# Shaping a minibinder against the ribonuclease VapC

Our target is the bacterial ribonuclease VapC: MRWAILDTNVYIGHWERRLYEATLTAVRQAFVVRHSAVVLSELRRGARTREARRLVEALAQRAATPWEPNAEDWWQAGRLIRTIGDASGWDTSKRRDFQNDALIALTARRHGATVVTANSRDFGLLARELDIAVLPV

Our starting design is a 69-residue minibinder: SKEDLVRAVKNGNREKAVEATKEIIKDNPGKTYDELIKDILNFVKKEPDRDIREATIEIALEAIAKYKQ

In silico complex, binder last:
């Protein structure tokens, strides 16, 4: 049985627009879904309505032991952002905004998990640098 | 066909299962990732073997992710 983590945009798209329902059903049947502490933090930061906060809190309760970046993941995130950003011509703002994606990818790699994401561009760039599986939605 | 996909999984032939999924994508060019997965989920409900259902779903997820634009 293989691990998967869902990126922030998958939760938001599903909750707000009812997207990805069949794909999420399929992922839960074919994978064991684990949770990223980075994703949970992003969901909490963006939850501005009572309903959004309720959904994020319920998810956090189900995510008993979320996976978190370790010190090596943080260290390698700096290298990835520099490498990819230099090749892509990114300014400081984009490099800063990419950090959470890098941390999610590095944590997934360390656990051997597939990343399920609606941001296939950014995770495609990460997959070229890291040996990770990405499942775009 | 979805029948070809499940048959390939039953025979342990991952390459044929991927090819069958590519044909499903080609035959349904207006369907999204989610719509294609929904069709496959509905079809595999008929399969009594849980291991075959899960393997079919896994292969479909991977092949659709790789070959559907």
């Amino acid at each position: 049985m293989r691990w998967a983590i869902l990126d922030t945009n998958v939760y938001i798209g599903h909750w707000e627009r009812r997207l990805y329902e069949a794909t999420l059903t399929a992922v839960r049947q074919a994978f064991v879904v684990r949770h990223s502490a980075v994703v949970l933090s992003e969901l909490r930061r963006g939850a501005r309505t009572r309903e959004a906060r309720r959904l994020v809190e319920a998810l956090a309760q189900r995510a008993a032991t979320p996976w978190e970046p370790n010190a090596e993941d943080w260290w390698q995130a700096g290298r990835l952002i520099r490498t990819i950003g230099d090749a892509s011509g990114w300014d400081t703002s984009k490099r800063r905004d990419f950090q959470n994606d890098a941390l999610i990818a590095l944590t997934a790699r360390r656990h051997g998990a597939t990343v399920v994401t609606a941001n296939s561009r950014d995770f495609g760039l990460l997959a070229r640098e890291l040996d990770i599986a990405v499942l775009p939605v | 066909s979805k029948e070809d996909l499940v048959r390939a999984v039953k025979n342990g032939n991952r390459e044929k299962a991927v090819e069958a999924t590519k044909e499903i994508i080609k035959d349904n060019p207006g369907k999204t990732y989610d719509e294609l997965i929904k069709d496959i989920l509905n079809f595999v409900k008929k399969e009594p073997d849980r291991d075959i259902r899960e393997a079919t779903i896994e292969i479909a997820l991977e092949a659709i992710a790789k070959y559907k634009q």

Let's look at the site. A target helix carrying Ala22, Thr23, Ala26 and Ala30 offers mostly small side chains. Nearby lie the target's hydrophobic Phe31, Leu135 and Pro136, and its positively charged Arg2.

The binder meets this surface with helices 3 and 4. On helix 3, Asp34 hydrogen-bonds to the start of the target helix, while Ile37, Lys38 and Leu41 rest against it. Helix 4 supplies the nonpolar Ile57, Leu61 and Ala65, along with Glu58 and Glu62, which form salt bridges to the target's Arg2.

Every binding effect and structure here is a computed prediction, with no measurement behind it. Each round makes substitutions in the best design so far, which we call the baseline, and is judged against it.

## The nonpolar centre and its edges

We begin with phenylalanine in place of the binder's Leu41 and tryptophan in place of Glu62. The predicted effect is strongly negative. Leu41 normally lies against the target's Ala22, Thr25 and Ala26, and Glu62 pairs with its Arg2. The variant has no reliable placement on the target, so we have no new contacts to read. Crowding by the rings is possible, but we cannot single out either substitution.

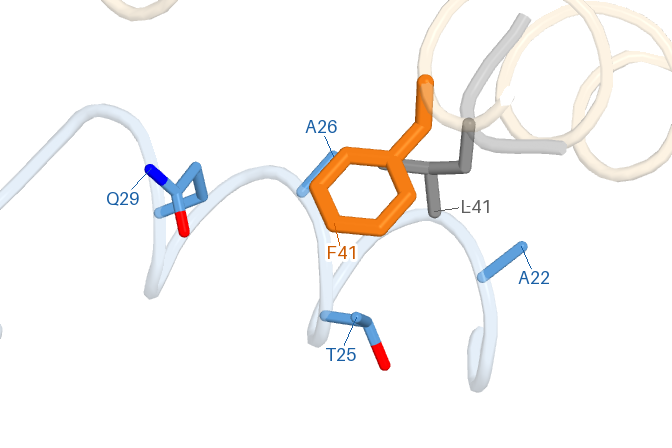
Phenylalanine in place of Leu41 near the target's Ala22, Thr25 and Ala26, with the old side chain gray, the new one orange and target residues blue. Dashes in these pictures mark polar contacts in a single prediction; the description keeps to bonds found in a majority of the models.

Next come threonine in place of Asp34 and proline in place of Leu61. Computed binding goes down sharply, and no convincing complex emerges. In the baseline, Leu61 nestles among the target's Ala26, Val27, Phe31 and Leu135. Proline could shrink that contact and distort helix 4, while threonine may not reproduce the aspartate's hydrogen bonds.

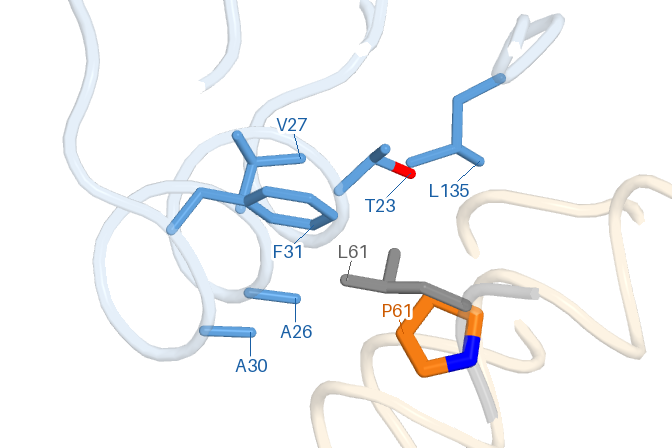
Proline in place of Leu61, overlaid on the earlier pose, with the target's Ala26, Val27, Phe31 and Leu135.

Round three puts tyrosine in place of Glu54, valine in place of Ile57, glutamine in place of Glu62 and leucine in place of Ala65. Together they are predicted to destabilize the complex greatly. Valine trims a side chain that meets the target's Ala26, Gln29 and Ala30, and leucine adds bulk beside its Leu135 and Pro136. Either might spoil the fit, but the binder's position is too uncertain to tell.

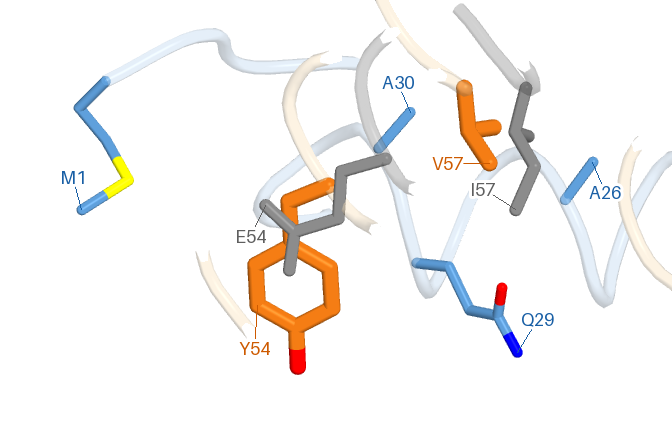
Valine in place of Ile57 and tyrosine in place of Glu54, near the target's Ala26, Gln29 and Ala30.

## The start of the target helix

Now take phenylalanine in place of Asp34 and valine in place of Leu61. This pair is predicted to impair binding. The binder sits differently: Phe34 leans on the target's Gln29, the hydrogen bonds to its Ala22 and Thr23 are gone, and Val61 only grazes its Ala26 and Gln29. Losing both a polar anchor and nonpolar packing plausibly releases the original arrangement.

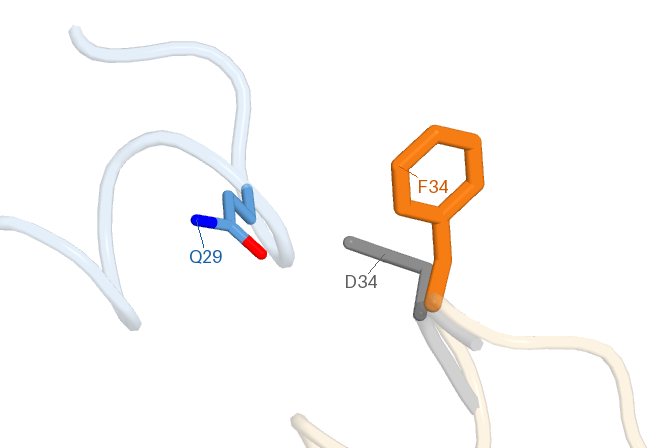
Phenylalanine in place of Asp34 beside the target's Gln29, with the old binder overlaid on the new pose.

With lysine in place of Asp34 and valine in place of Ile57, the predicted effect is heavily negative. There is no trustworthy structure, but general chemistry offers a suggestion. The first turn of a helix exposes backbone NH groups, which welcome a carboxylate like that of Asp34. Lysine brings the opposite charge and cannot accept those hydrogen bonds, though the shorter Val57 may also contribute.

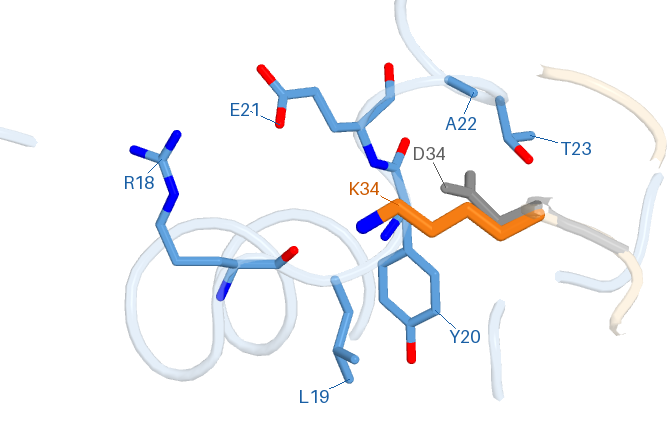
Lysine in place of Asp34, overlaid on the earlier pose, with target residues Arg18 through Thr23.

Round six tries valine in place of Asp34 and tyrosine in place of Lys38, a combination predicted to be very harmful. Both original residues touch the target's Ala22, and the variant finds no definite position. Valine's side chain cannot hydrogen-bond, and tyrosine may be awkward so close to the target helix. The starting design remains our baseline.

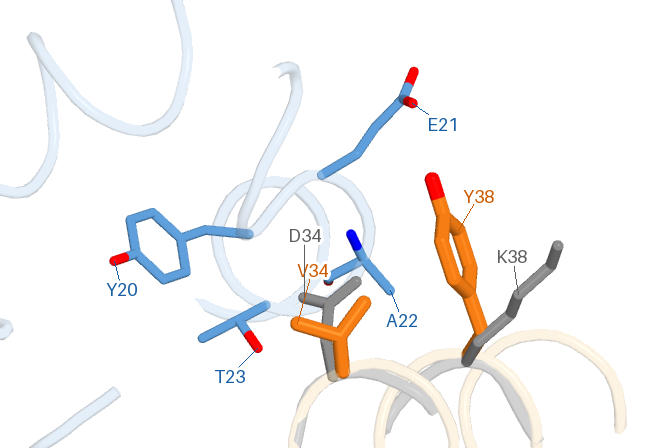
Valine in place of Asp34 and tyrosine in place of Lys38, overlaid on the earlier pose, with target residues Tyr20 through Thr23.

## Around the target's C-terminal end

Here we have valine in place of Tyr33, methionine in place of Ile37, tyrosine in place of Ile57 and glutamate in place of Ala65. Computed binding drops steeply. The original isoleucines lie against the target helix, and Ala65 touches the target's Leu135 and Pro136. A charge beside that nonpolar pair could be costly, as could the reshaped packing, but without a dependable complex these remain guesses.

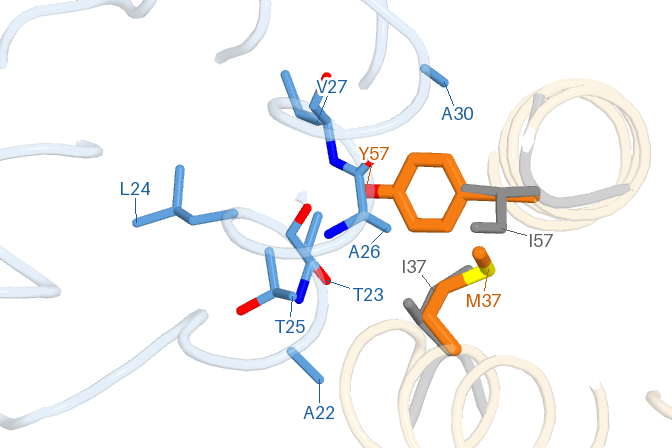
Tyrosine in place of Ile57 and methionine in place of Ile37, overlaid on the earlier pose, with the target's Ala22, Thr23, Ala26 and Ala30.

Round eight brings histidine in place of the binder's Lys2 and glutamine in place of Tyr33. These are predicted to improve binding greatly. Tyr33 only brushes the target's Thr23 and Pro136, whereas Gln33 hydrogen-bonds to the backbone of Pro136 and rests against Val137. Elsewhere, Ile37 gains contact with the target's Thr23, and Leu61 loses contact with its Phe31.

Binder position 2 has no consistent contact before or after, so glutamine is the likelier cause, although it is not tested alone. Its flexible amide seems well suited to reaching exposed backbone. Both substitutions enter the baseline.

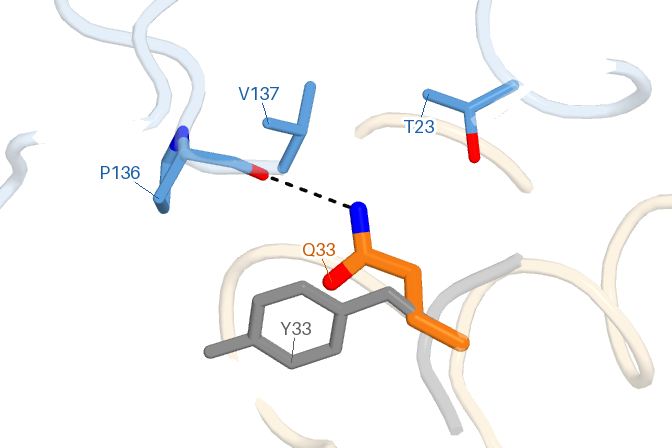
Glutamine in place of Tyr33, with the target's Thr23, Pro136 and Val137.

## Along the target helix

Histidine in place of Asp34, together with asparagine in place of Glu54, is predicted to destabilize the complex severely. The binder shifts, and His34 keeps only a glancing contact with the target's Ala22, without the aspartate's hydrogen bonds. Position 54 stays at the fringe, near the target's Gln29, so the damage probably comes from position 34.

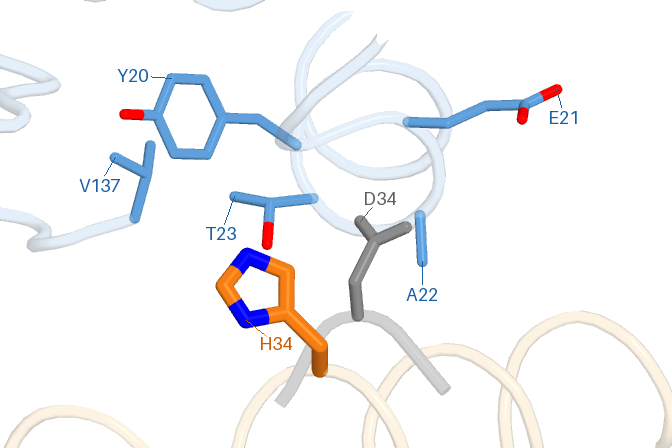
Histidine in place of Asp34, with the target's Tyr20 through Thr23 and Val137.

Round ten places phenylalanine at both binder positions 54 and 61, in place of glutamate and leucine. The predicted effect is large and negative, with no clear binding geometry. Leu61 fits between the target's Ala26, Val27 and Leu135, where a rigid ring may be too big despite being hydrophobic. We cannot separate that from the effect of Phe54.

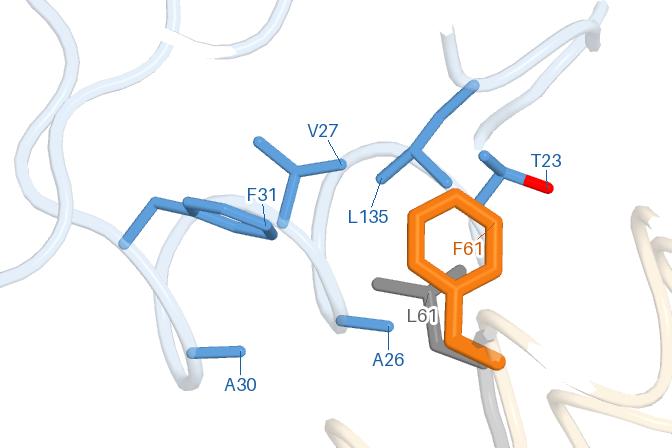
Phenylalanine in place of Leu61, among the target's Ala26, Val27, Phe31 and Leu135.

Now consider valine in place of Leu41 and phenylalanine in place of Glu58. Computed binding is essentially unchanged. Val41 keeps the target's Ala26 but no longer reaches Ala22 or Thr25. Phe58 gives up a salt bridge and lies against the target's Arg2 and Phe31. The binder also loses Glu62's salt bridge and Ile37's contact with target Thr23. New nonpolar contact may offset these losses, and we keep the existing baseline.

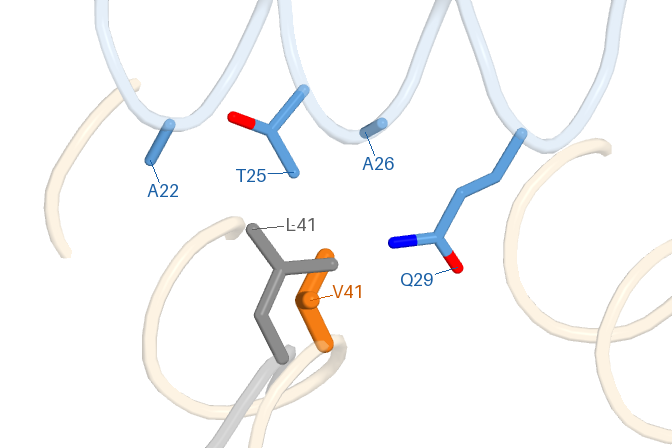
Valine in place of Leu41, beside the target's Ala22, Thr25 and Ala26.

Round twelve combines phenylalanine in place of Leu41, serine in place of Glu54, methionine in place of Glu62 and valine in place of Ala65. The set is predicted to impair binding badly, and the binder cannot be placed with any certainty. As in the first round, Phe41 may fit poorly where leucine meets the target's Ala22, Thr25 and Ala26, but both times other substitutions accompany it.

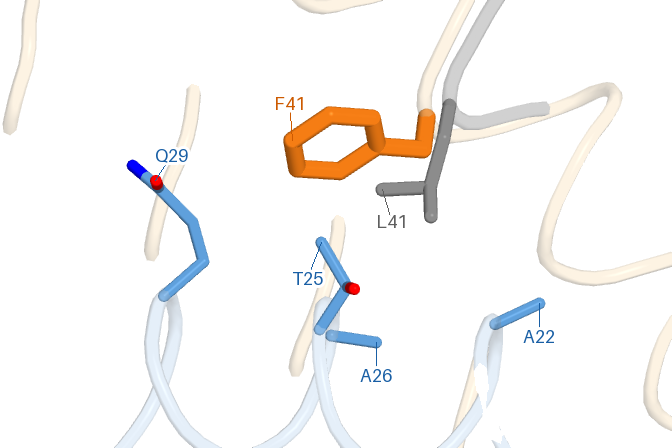
Phenylalanine in place of Leu41, with the target's Ala22, Thr25, Ala26 and Gln29.

## The two ends of the target helix

Next we put aspartate in place of Glu54 and leucine in place of Glu58. The predicted effect is positive. Leu58 touches the target's Arg2, Ala30 and Phe31, while Asp54 merely skims its Gln29 and Ala30. The binder's Asp34 also gains a hydrogen bond to the backbone of target Glu21.

Notice that neither position 58 nor 62 now forms a salt bridge to the target's Arg2. Well-fitted nonpolar contact appears to be worth more here than charge pairing, perhaps because water competes for exposed charges. We carry both substitutions forward.

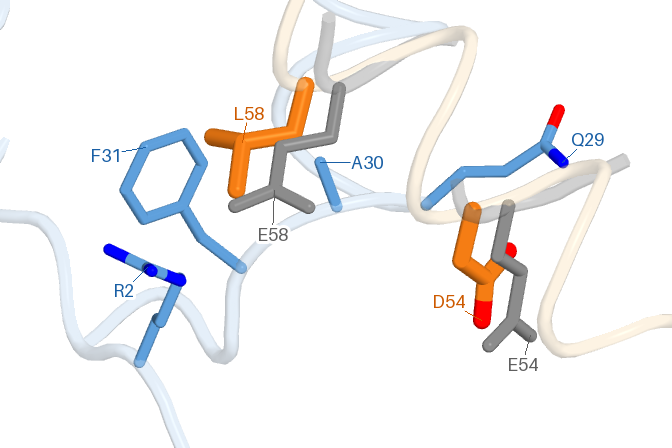
Leucine in place of Glu58 and aspartate in place of Glu54, with the target's Arg2, Gln29, Ala30 and Phe31.

Round fourteen has aspartate in place of Gln33, glutamine in place of Asp34, methionine in place of Leu41 and isoleucine in place of Leu58. Computed binding goes far down, leaving no credible pose. Swapping the polar neighbours plausibly mismatches both: aspartate cannot donate a hydrogen bond to the backbone of the target's Pro136, and glutamine offers the start of the target helix no negative charge. The nonpolar substitutions may add to the loss.

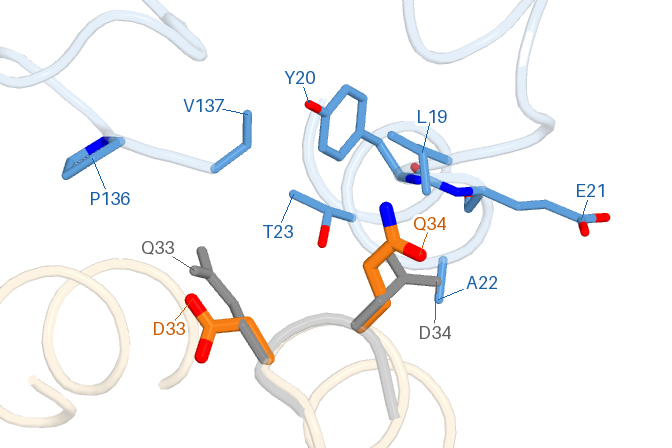
Glutamine in place of Asp34 and aspartate in place of Gln33, overlaid on the earlier pose, with the target's Glu21, Ala22, Thr23, Pro136 and Val137.

Then come valine in place of the binder's Ile25, proline in place of Lys46, isoleucine in place of Asp54 and phenylalanine in place of Glu62. This set is predicted to stabilize the complex. Glu62 has no regular partner in the baseline, but Phe62 reaches the target's Phe31, Thr114, Ala133 and Leu135. Ile54 settles against the target's Ala30, while Ala65 loses contact with its Leu135.

Covering more nonpolar surface is a reasonable explanation. Binder positions 25 and 46 make no lasting target contact, so the interface cannot tell us their role. All four substitutions join the baseline.

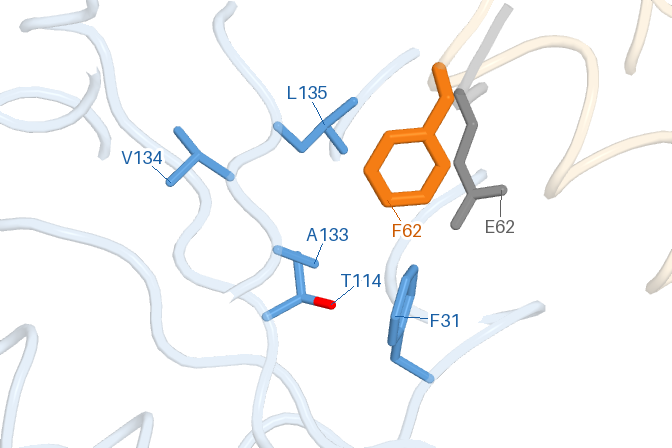
Phenylalanine in place of Glu62, with the target's Phe31, Thr114, Ala133 and Leu135.

Round sixteen uses tryptophan in place of each of Asp34, Lys38 and Leu58, and tyrosine in place of Leu61. The combination is predicted to be severely harmful, and no well-defined complex results. It removes the carboxylate that bonds to the target's Glu21, Ala22 and Thr23, and probably overfills places where smaller side chains already fit.

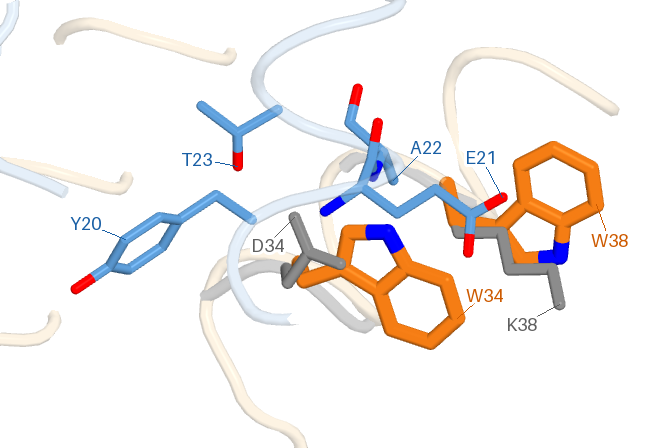
Tryptophan in place of Asp34 and of Lys38, overlaid on the earlier pose, with target residues Tyr20 through Thr23.

## The whole interface

The best design is the one from round fifteen: SHEDLVRAVKNGNREKAVEATKEIVKDNPGKTQDELIKDILNFVKPEPDRDIRIATILIALFAIAKYKQ

It carries His2, Val25, Gln33, Pro46, Ile54, Leu58 and Phe62. Its interface is modelled with confidence, and its predicted binding is far better than the starting design's.

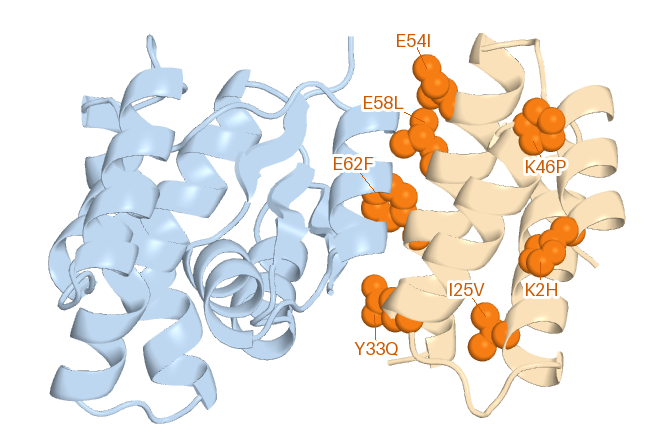
The final complex, with the target pale blue, the binder pale orange and side chains that differ from the start as orange spheres.

So what does this target want? On helix 3, the predictions favor polar groups that meet target backbone: aspartate at 34 for the start of the target helix, and glutamine at 33 for Pro136. Every variant lacking Asp34 computes worse, though each carries other substitutions too.

In the centre, the predictions favor keeping the binder's Ile37, Leu41, Ile57 and Leu61 against the alanine-rich target helix, with a small Ala65 beside the target's Pro136. Along helix 4 they favor more nonpolar coverage, with isoleucine at 54, leucine at 58 and phenylalanine at 62, even without salt bridges to the target's Arg2.

They argue against replacing Asp34, putting proline into helix 4, or using aromatic rings at binder positions 38, 41, 57 and 61, although those warnings all come from combined substitutions. The ring they do favor is at 62, over the target's patch around Phe31 and Leu135.